# Mutations in a minibinder against a bacterial YdhG-like domain-containing protein

The target was a bacterial YdhG-like domain-containing protein.

Target sequence: MADAKTKPTAASVDEYLASRATAQQLVDCHAIMAICARVTGHPPVMWGPSIVGFGSYSYRYDSGHSGTSCLTGLAVRGKELVVYLMVEDPAQMELLTRLGKHRRTAACLYLKRLADVDTAVLEQLIAASVADLQRRYPGATPA

Starting binder sequence: MNDLEKLLEELKETGTILDPPDLMDAYMAYHEWLDETGIDFDEDNPTEEEKASLRDFIVEYLKSQ

All structures and binding outcomes described here were computed, and none was measured.

## M24E/E43Q

Introducing M24E/E43Q into the starting binder decreased its predicted affinity. M24, in the binder's second helix, had packed against target Y84, L85 and M86, whereas glutamate hydrogen-bonded to target Y57 and S69. In a binder loop, E43Q reduced a salt bridge with target R103 to a glancing contact. Either placing a charge in a nonpolar site or removing the ion pair could have been costly. The starting design remained the current lead.

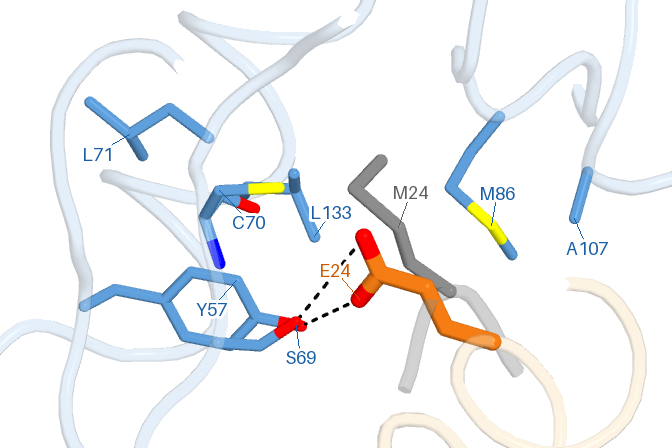
M24E, with the old side chain in gray, the new one in orange, and target residues including Y57, S69 and M86 in blue. Only one of the repeated predictions is pictured each time, with dashes for its possible hydrogen bonds; only those that persist from model to model count as bonds in the text.

## D22E

Set against the current lead, D22E came out worse in predicted binding. Binder loop residue D22 had hydrogen-bonded to target Y57 and Y137 and rested against Y57 and Y59. The longer glutamate lay against target Y59 and Y61 without those bonds, and the binder shifted. In this sequence background, the extra methylene apparently left the carboxylate poorly placed.

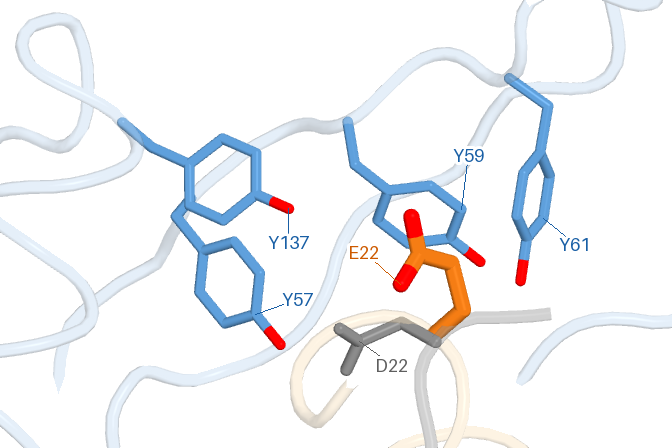
Binder mutation D22E beside target Y57, Y59, Y61 and Y137.

## E32Q

All told, the E32Q candidate was predicted to bind about as well as the current lead, and it was not retained. E32, in the binder's second helix, had packed against target P49 and hydrogen-bonded to the backbone and side chain of S50. Glutamine only grazed target D3, A4 and T6. The S50 bonds may have been dispensable, or offset by new packing from binder L18, P20 and P21.

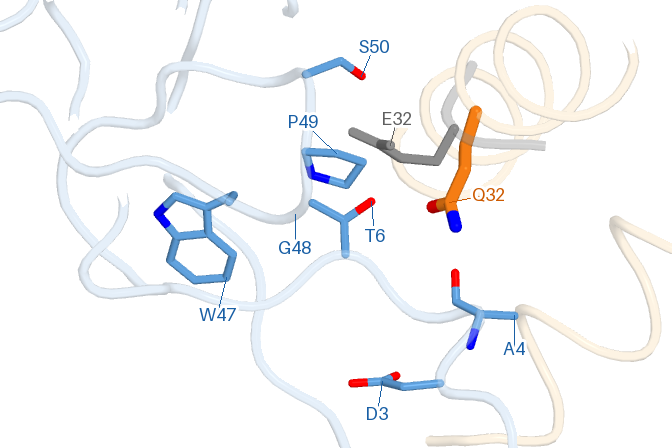
Binder mutation E32Q with target residues including D3, A4, T6, P49 and S50.

## F57Y

As a variant of the current lead, F57Y was a stronger predicted binder. Neither phenylalanine nor tyrosine at this position in the binder's third helix made a persistent target contact, so direct interactions did not explain the gain. Elsewhere, binder L18 moved from target S63 to target Y61, binder P21 settled against target Y57 and Y59, and binder E5 and D19 lost hydrogen bonds. F57Y was carried forward.

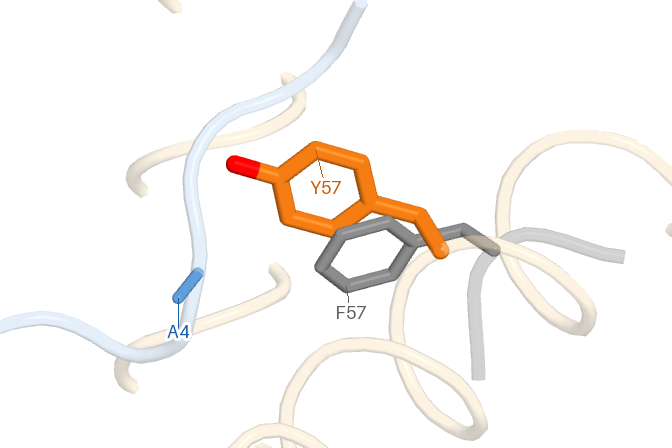
Binder mutation F57Y, shown with target A4.

## L23F/D35Y

Against the target, L23F/D35Y was predicted to perform far worse than the current lead. Both positions lay in the binder's second helix. D35 had formed salt bridges with target R20 and R77 and a hydrogen bond to S50, while tyrosine merely leaned on R20. Position 23 made only marginal contact with either side chain. Removing the acid beside the arginines was a plausible cause, although the bulkier F23 could also have contributed.

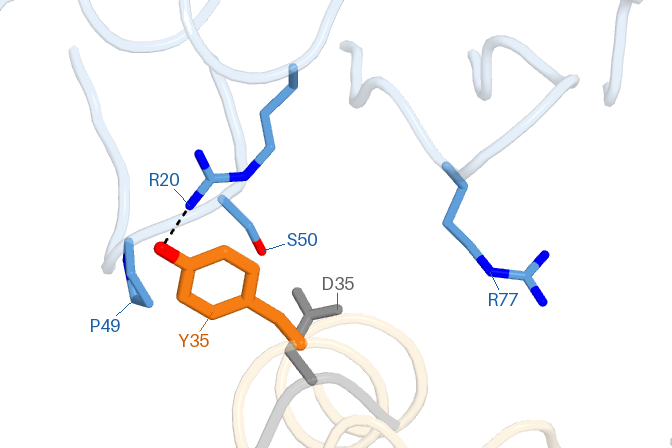
Binder mutation D35Y among target R20, P49, S50 and R77.

## H31Y

With H31Y, the binder ranked far below the current lead in predicted binding. H31, in the binder's second helix, had nestled among target R77, V82, Y84 and Y110, hydrogen-bonding to both tyrosines and, through its backbone, to R77. The mutant could not be placed reliably on the target. Histidine's compact ring can both donate and accept hydrogen bonds, in a geometry that the larger phenol probably could not reproduce.

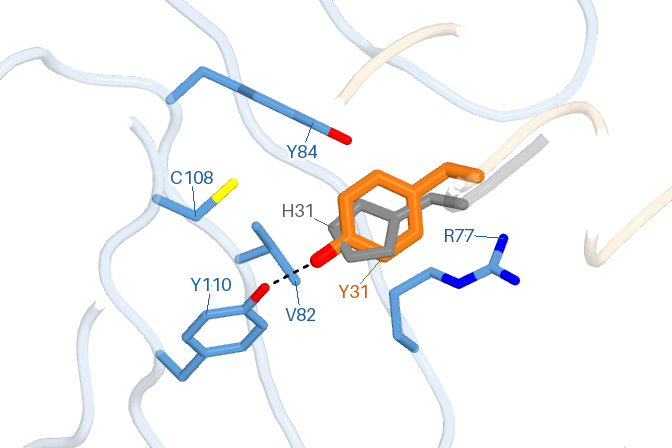
Binder mutation H31Y with target R77, V82, Y84, C108 and Y110.

## H31Q

Introducing H31Q at the same binder position sharply decreased predicted affinity. Again, no dependable bound arrangement emerged. Glutamine also offers a donor and an acceptor, but it is flexible and has no ring. Together with H31Y, this suggested that the site around target Y84 and Y110 needed histidine's particular combination of size, shape and polarity.

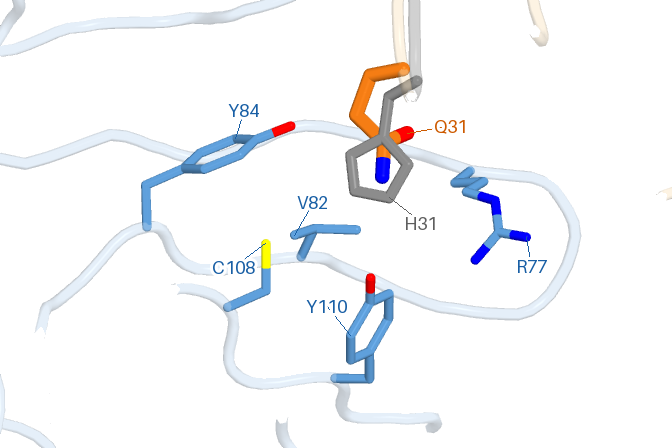
Binder mutation H31Q with target R77, V82, Y84, C108 and Y110.

## L34F

Compared with the current lead, L34F came out worse in computed binding. Both leucine and phenylalanine, in the binder's second helix, packed against target R77. After the mutation, however, that arginine lost its hydrogen bond to the backbone of binder H31 and its salt bridge with binder D35. The larger ring may have disturbed R77, at a cost that a new salt bridge between binder D42 and target R103 did not repay.

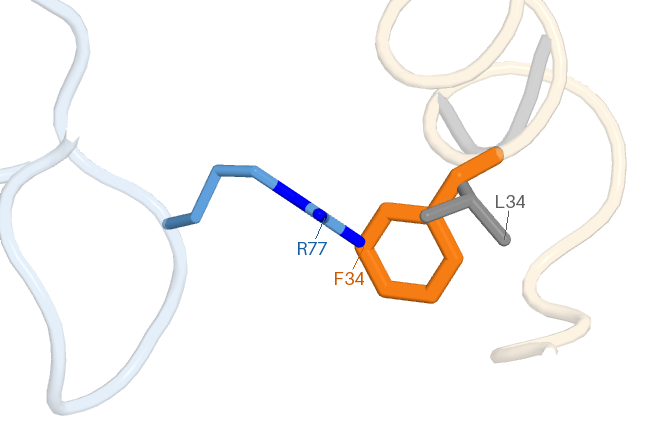
Binder mutation L34F beside target R77.

## Y61F

Overall, the Y61F candidate showed no clear difference in predicted binding, and the current lead stood. Y61, in the binder's third helix, had packed against target K5 and T6 and hydrogen-bonded to T6. Phenylalanine preserved the packing without the hydrogen bonds, which suggested that the hydroxyl added little. Binder D25 also lost its salt bridge with target K5, with no evident net penalty.

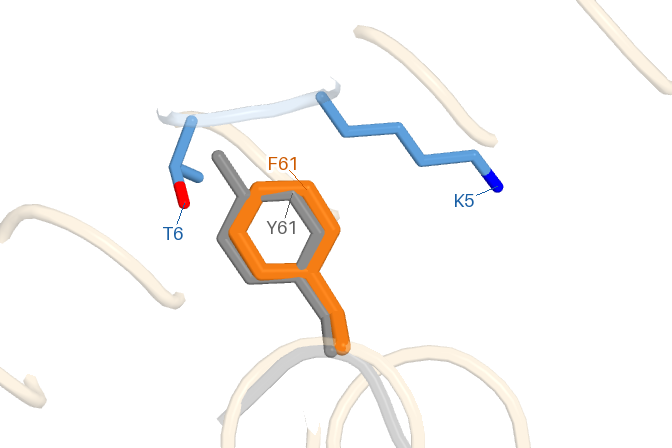
Binder mutation Y61F beside target K5 and T6.

## P21G/Y61F

As a variant of the current lead, P21G/Y61F was predicted to be about equally effective, and it was not adopted. Binder loop residue P21 had lain against target Y57, Y59 and Y137, whereas glycine made a backbone hydrogen bond to Y137. Binder F61 again kept its packing with target K5 and T6. Since Y61F alone had been neutral, glycine appeared tolerable, perhaps because its hydrogen bond compensated for the missing ring.

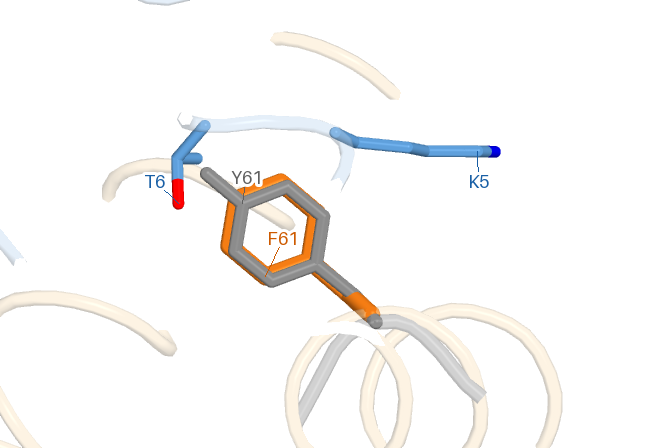
The Y61F mutation of the P21G/Y61F candidate, with target K5 and T6.

## I17F/E43N

Against the target, I17F/E43N was modelled as performing worse than the current lead. Both mutations lay in binder loops. F17 reached target H65, where isoleucine had made no lasting contact, while N43 gave up a faint contact with target R103. Binder L18, P21 and D25 also lost packing against target Y61, Y59 and K5, respectively. These losses may have outweighed the new aromatic contact, but neither mutation could be singled out.

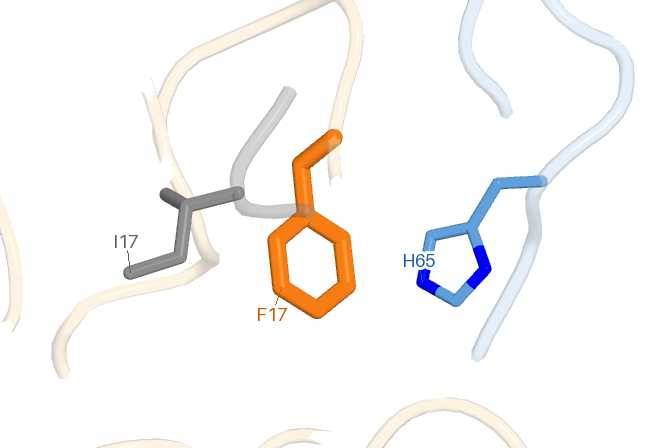
Binder mutation I17F near target H65, with the old binder superimposed on the new pose.

## D25S/H31Q

With D25S/H31Q, the binder fell far below the current lead in predicted binding. In its second helix, D25 had formed a salt bridge with target K5 and a hydrogen bond to S69, and H31 had occupied the site lined by target Y84 and Y110. No reliable complex was obtained. H31Q alone had produced the same result, so the effect of D25S remained unknown.

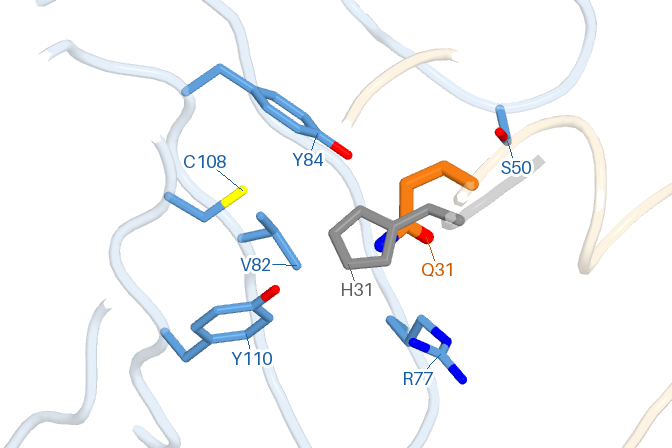
The H31Q mutation of the D25S/H31Q candidate, with target residues including R77, V82, Y84 and Y110.

## D25L/S64K

Introducing D25L/S64K into the binder increased its predicted affinity. Leucine replaced the aspartate's polar bonds to target K5 and S69 with packing against target Y59 and S69. In the binder's third helix, S64 had contacted target A4 and K5, whereas lysine only brushed target H65. Binder P21 also gained packing against target M86, L133 and R136.

A nonpolar side chain may have suited the ring of target Y59, but neither mutation was tested alone. Both joined F57Y in the current lead.

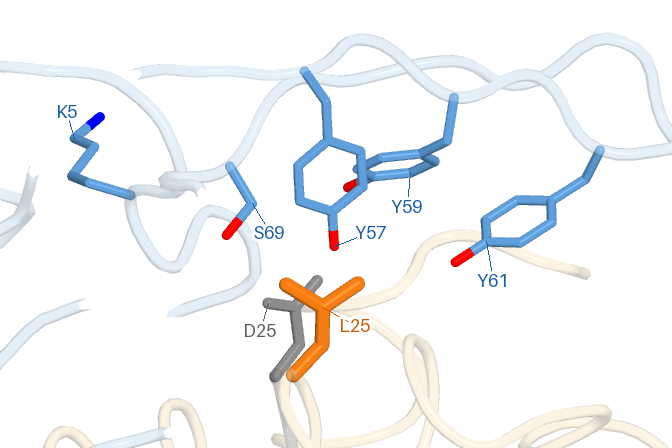
Binder mutation D25L with target K5, Y57, Y59, Y61 and S69.

## L34V/E60Y

Set beside the current lead, L34V/E60Y came out roughly equivalent in predicted binding, and neither mutation was kept. Binder L34 by then only skimmed target R77, as did valine. Position 60, in the binder's third helix, had no sustained target contact before or after. Read alongside L34F, this suggested that position 34 accepted a smaller aliphatic group more readily than an aromatic one.

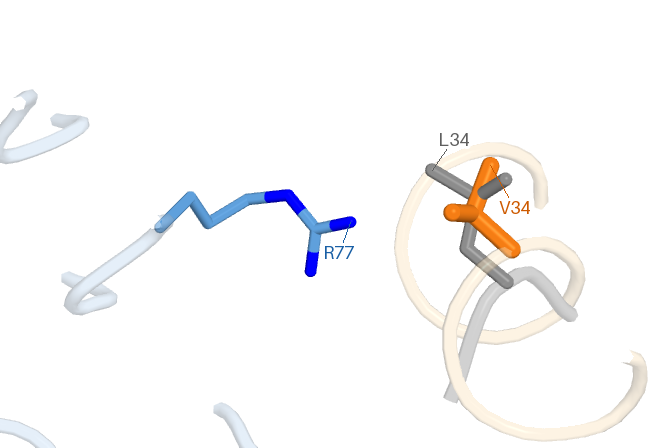
Binder mutation L34V beside target R77.

## D22E on the D25L/F57Y/S64K background

As a variant of the current lead, D22E was a stronger predicted binder, and it was carried forward. Binder D22 had by then been packing against and hydrogen-bonding to target Y61. Glutamate made both kinds of contact with target Y59 and H65. Binder G15 and L18 also engaged H65, and the backbone of binder P21 bonded to target Y57.

The same mutation had lowered predicted binding in the starting design. The intervening mutations had probably repositioned the loop so that the longer side chain could reach hydrogen-bonding partners.

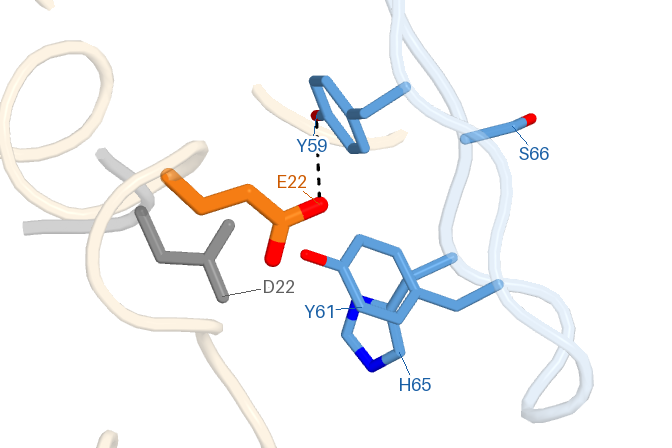
Binder mutation D22E with target Y59, Y61, H65 and S66.

## L23A

Against the target, L23A was predicted to perform far worse than the current lead. Leucine and alanine in the binder's second helix both scarcely met target A106 and A107, so direct contacts did not account for the loss. The binder shifted, however, with its G15 losing target H65 and its L18 losing target Y61 and H65. Leucine may have supported the neighbouring loop, a role in which the bulkier phenylalanine tried earlier might also have fitted poorly.

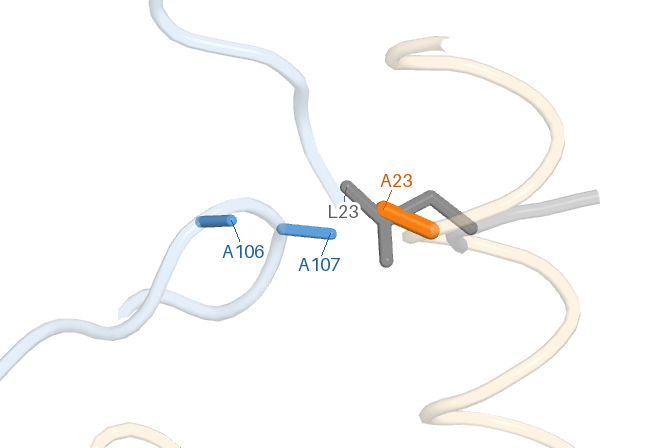
Binder mutation L23A near target A106 and A107.

## P21A/Q65I

With P21A/Q65I, the binder ranked below the current lead in predicted binding. Binder P21 had packed against target Y59, Y61 and Y137 and made a backbone hydrogen bond to target Y57, while alanine made only slight contacts. At the binder's C terminus, Q65 had hydrogen-bonded to target T6 and packed against T6 and G67. Isoleucine instead bonded through its backbone to target H65, and the binder shifted. Because glycine had earlier been tolerated at position 21, the loss could not simply be assigned to removing proline.

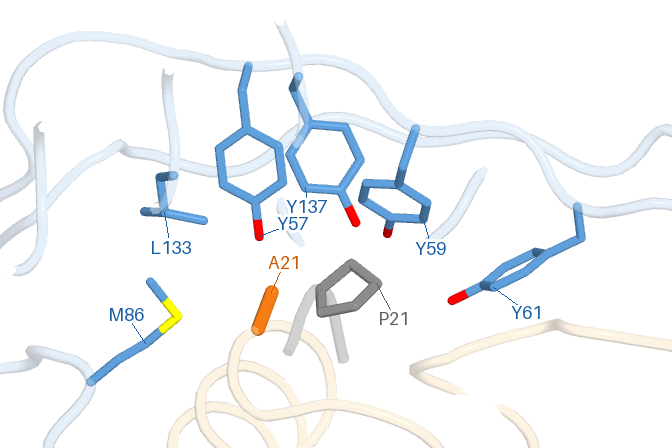
Binder mutation P21A among target Y57, Y59, Y61, M86, L133 and Y137.

## D22E/D25L/F57Y/S64K

The best design overall carried D22E/D25L/F57Y/S64K. Its predicted binding was far better than that of the starting design, and its interface was modelled with confidence.

Final binder sequence: MNDLEKLLEELKETGTILDPPELMLAYMAYHEWLDETGIDFDEDNPTEEEKASLRDYIVEYLKKQ

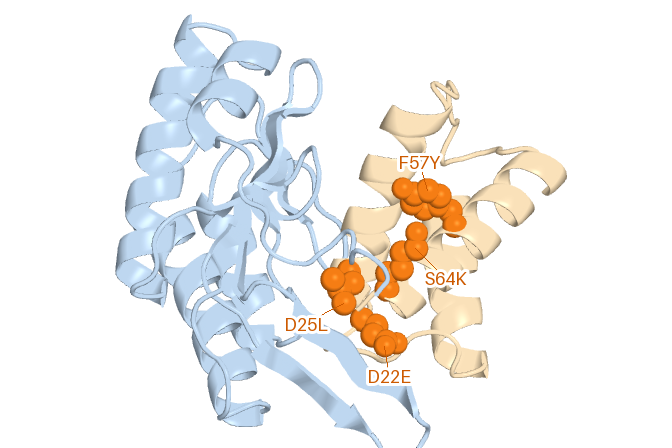
The final complex, with the target in pale blue, the binder in pale orange, and side chains that differ from the start as orange spheres.

## What the predictions favored

The predictions favored an interface built on the binder's second helix, with histidine at position 31 bonding to target Y84 and Y110 as its clearest requirement. Nonpolar and aromatic side chains supplied the packing: binder M24 against target Y84, L85 and M86, and binder L25 against target Y59. Binder Y27 lay against target T105, A107 and C108, and binder M28 against target I51, C70 and Y84, although neither was varied. An acid at binder position 35 complemented target R20 and R77. The evidence for positions 24, 25 and 35 came only from paired mutations.

In the preceding binder loop, glutamate at position 22 was favored once it could bond to target Y59 and H65. Leucine at binder position 23 and tyrosine at 57 were also preferred, despite little or no direct contact. The hydrogen bonds of binder E32 and Y61 appeared expendable.

The predictions argued against replacing binder H31, trimming L23 to alanine or placing a bulky ring at position 34. Less certainly, they also argued against putting an acid at position 24 or removing the one at 35.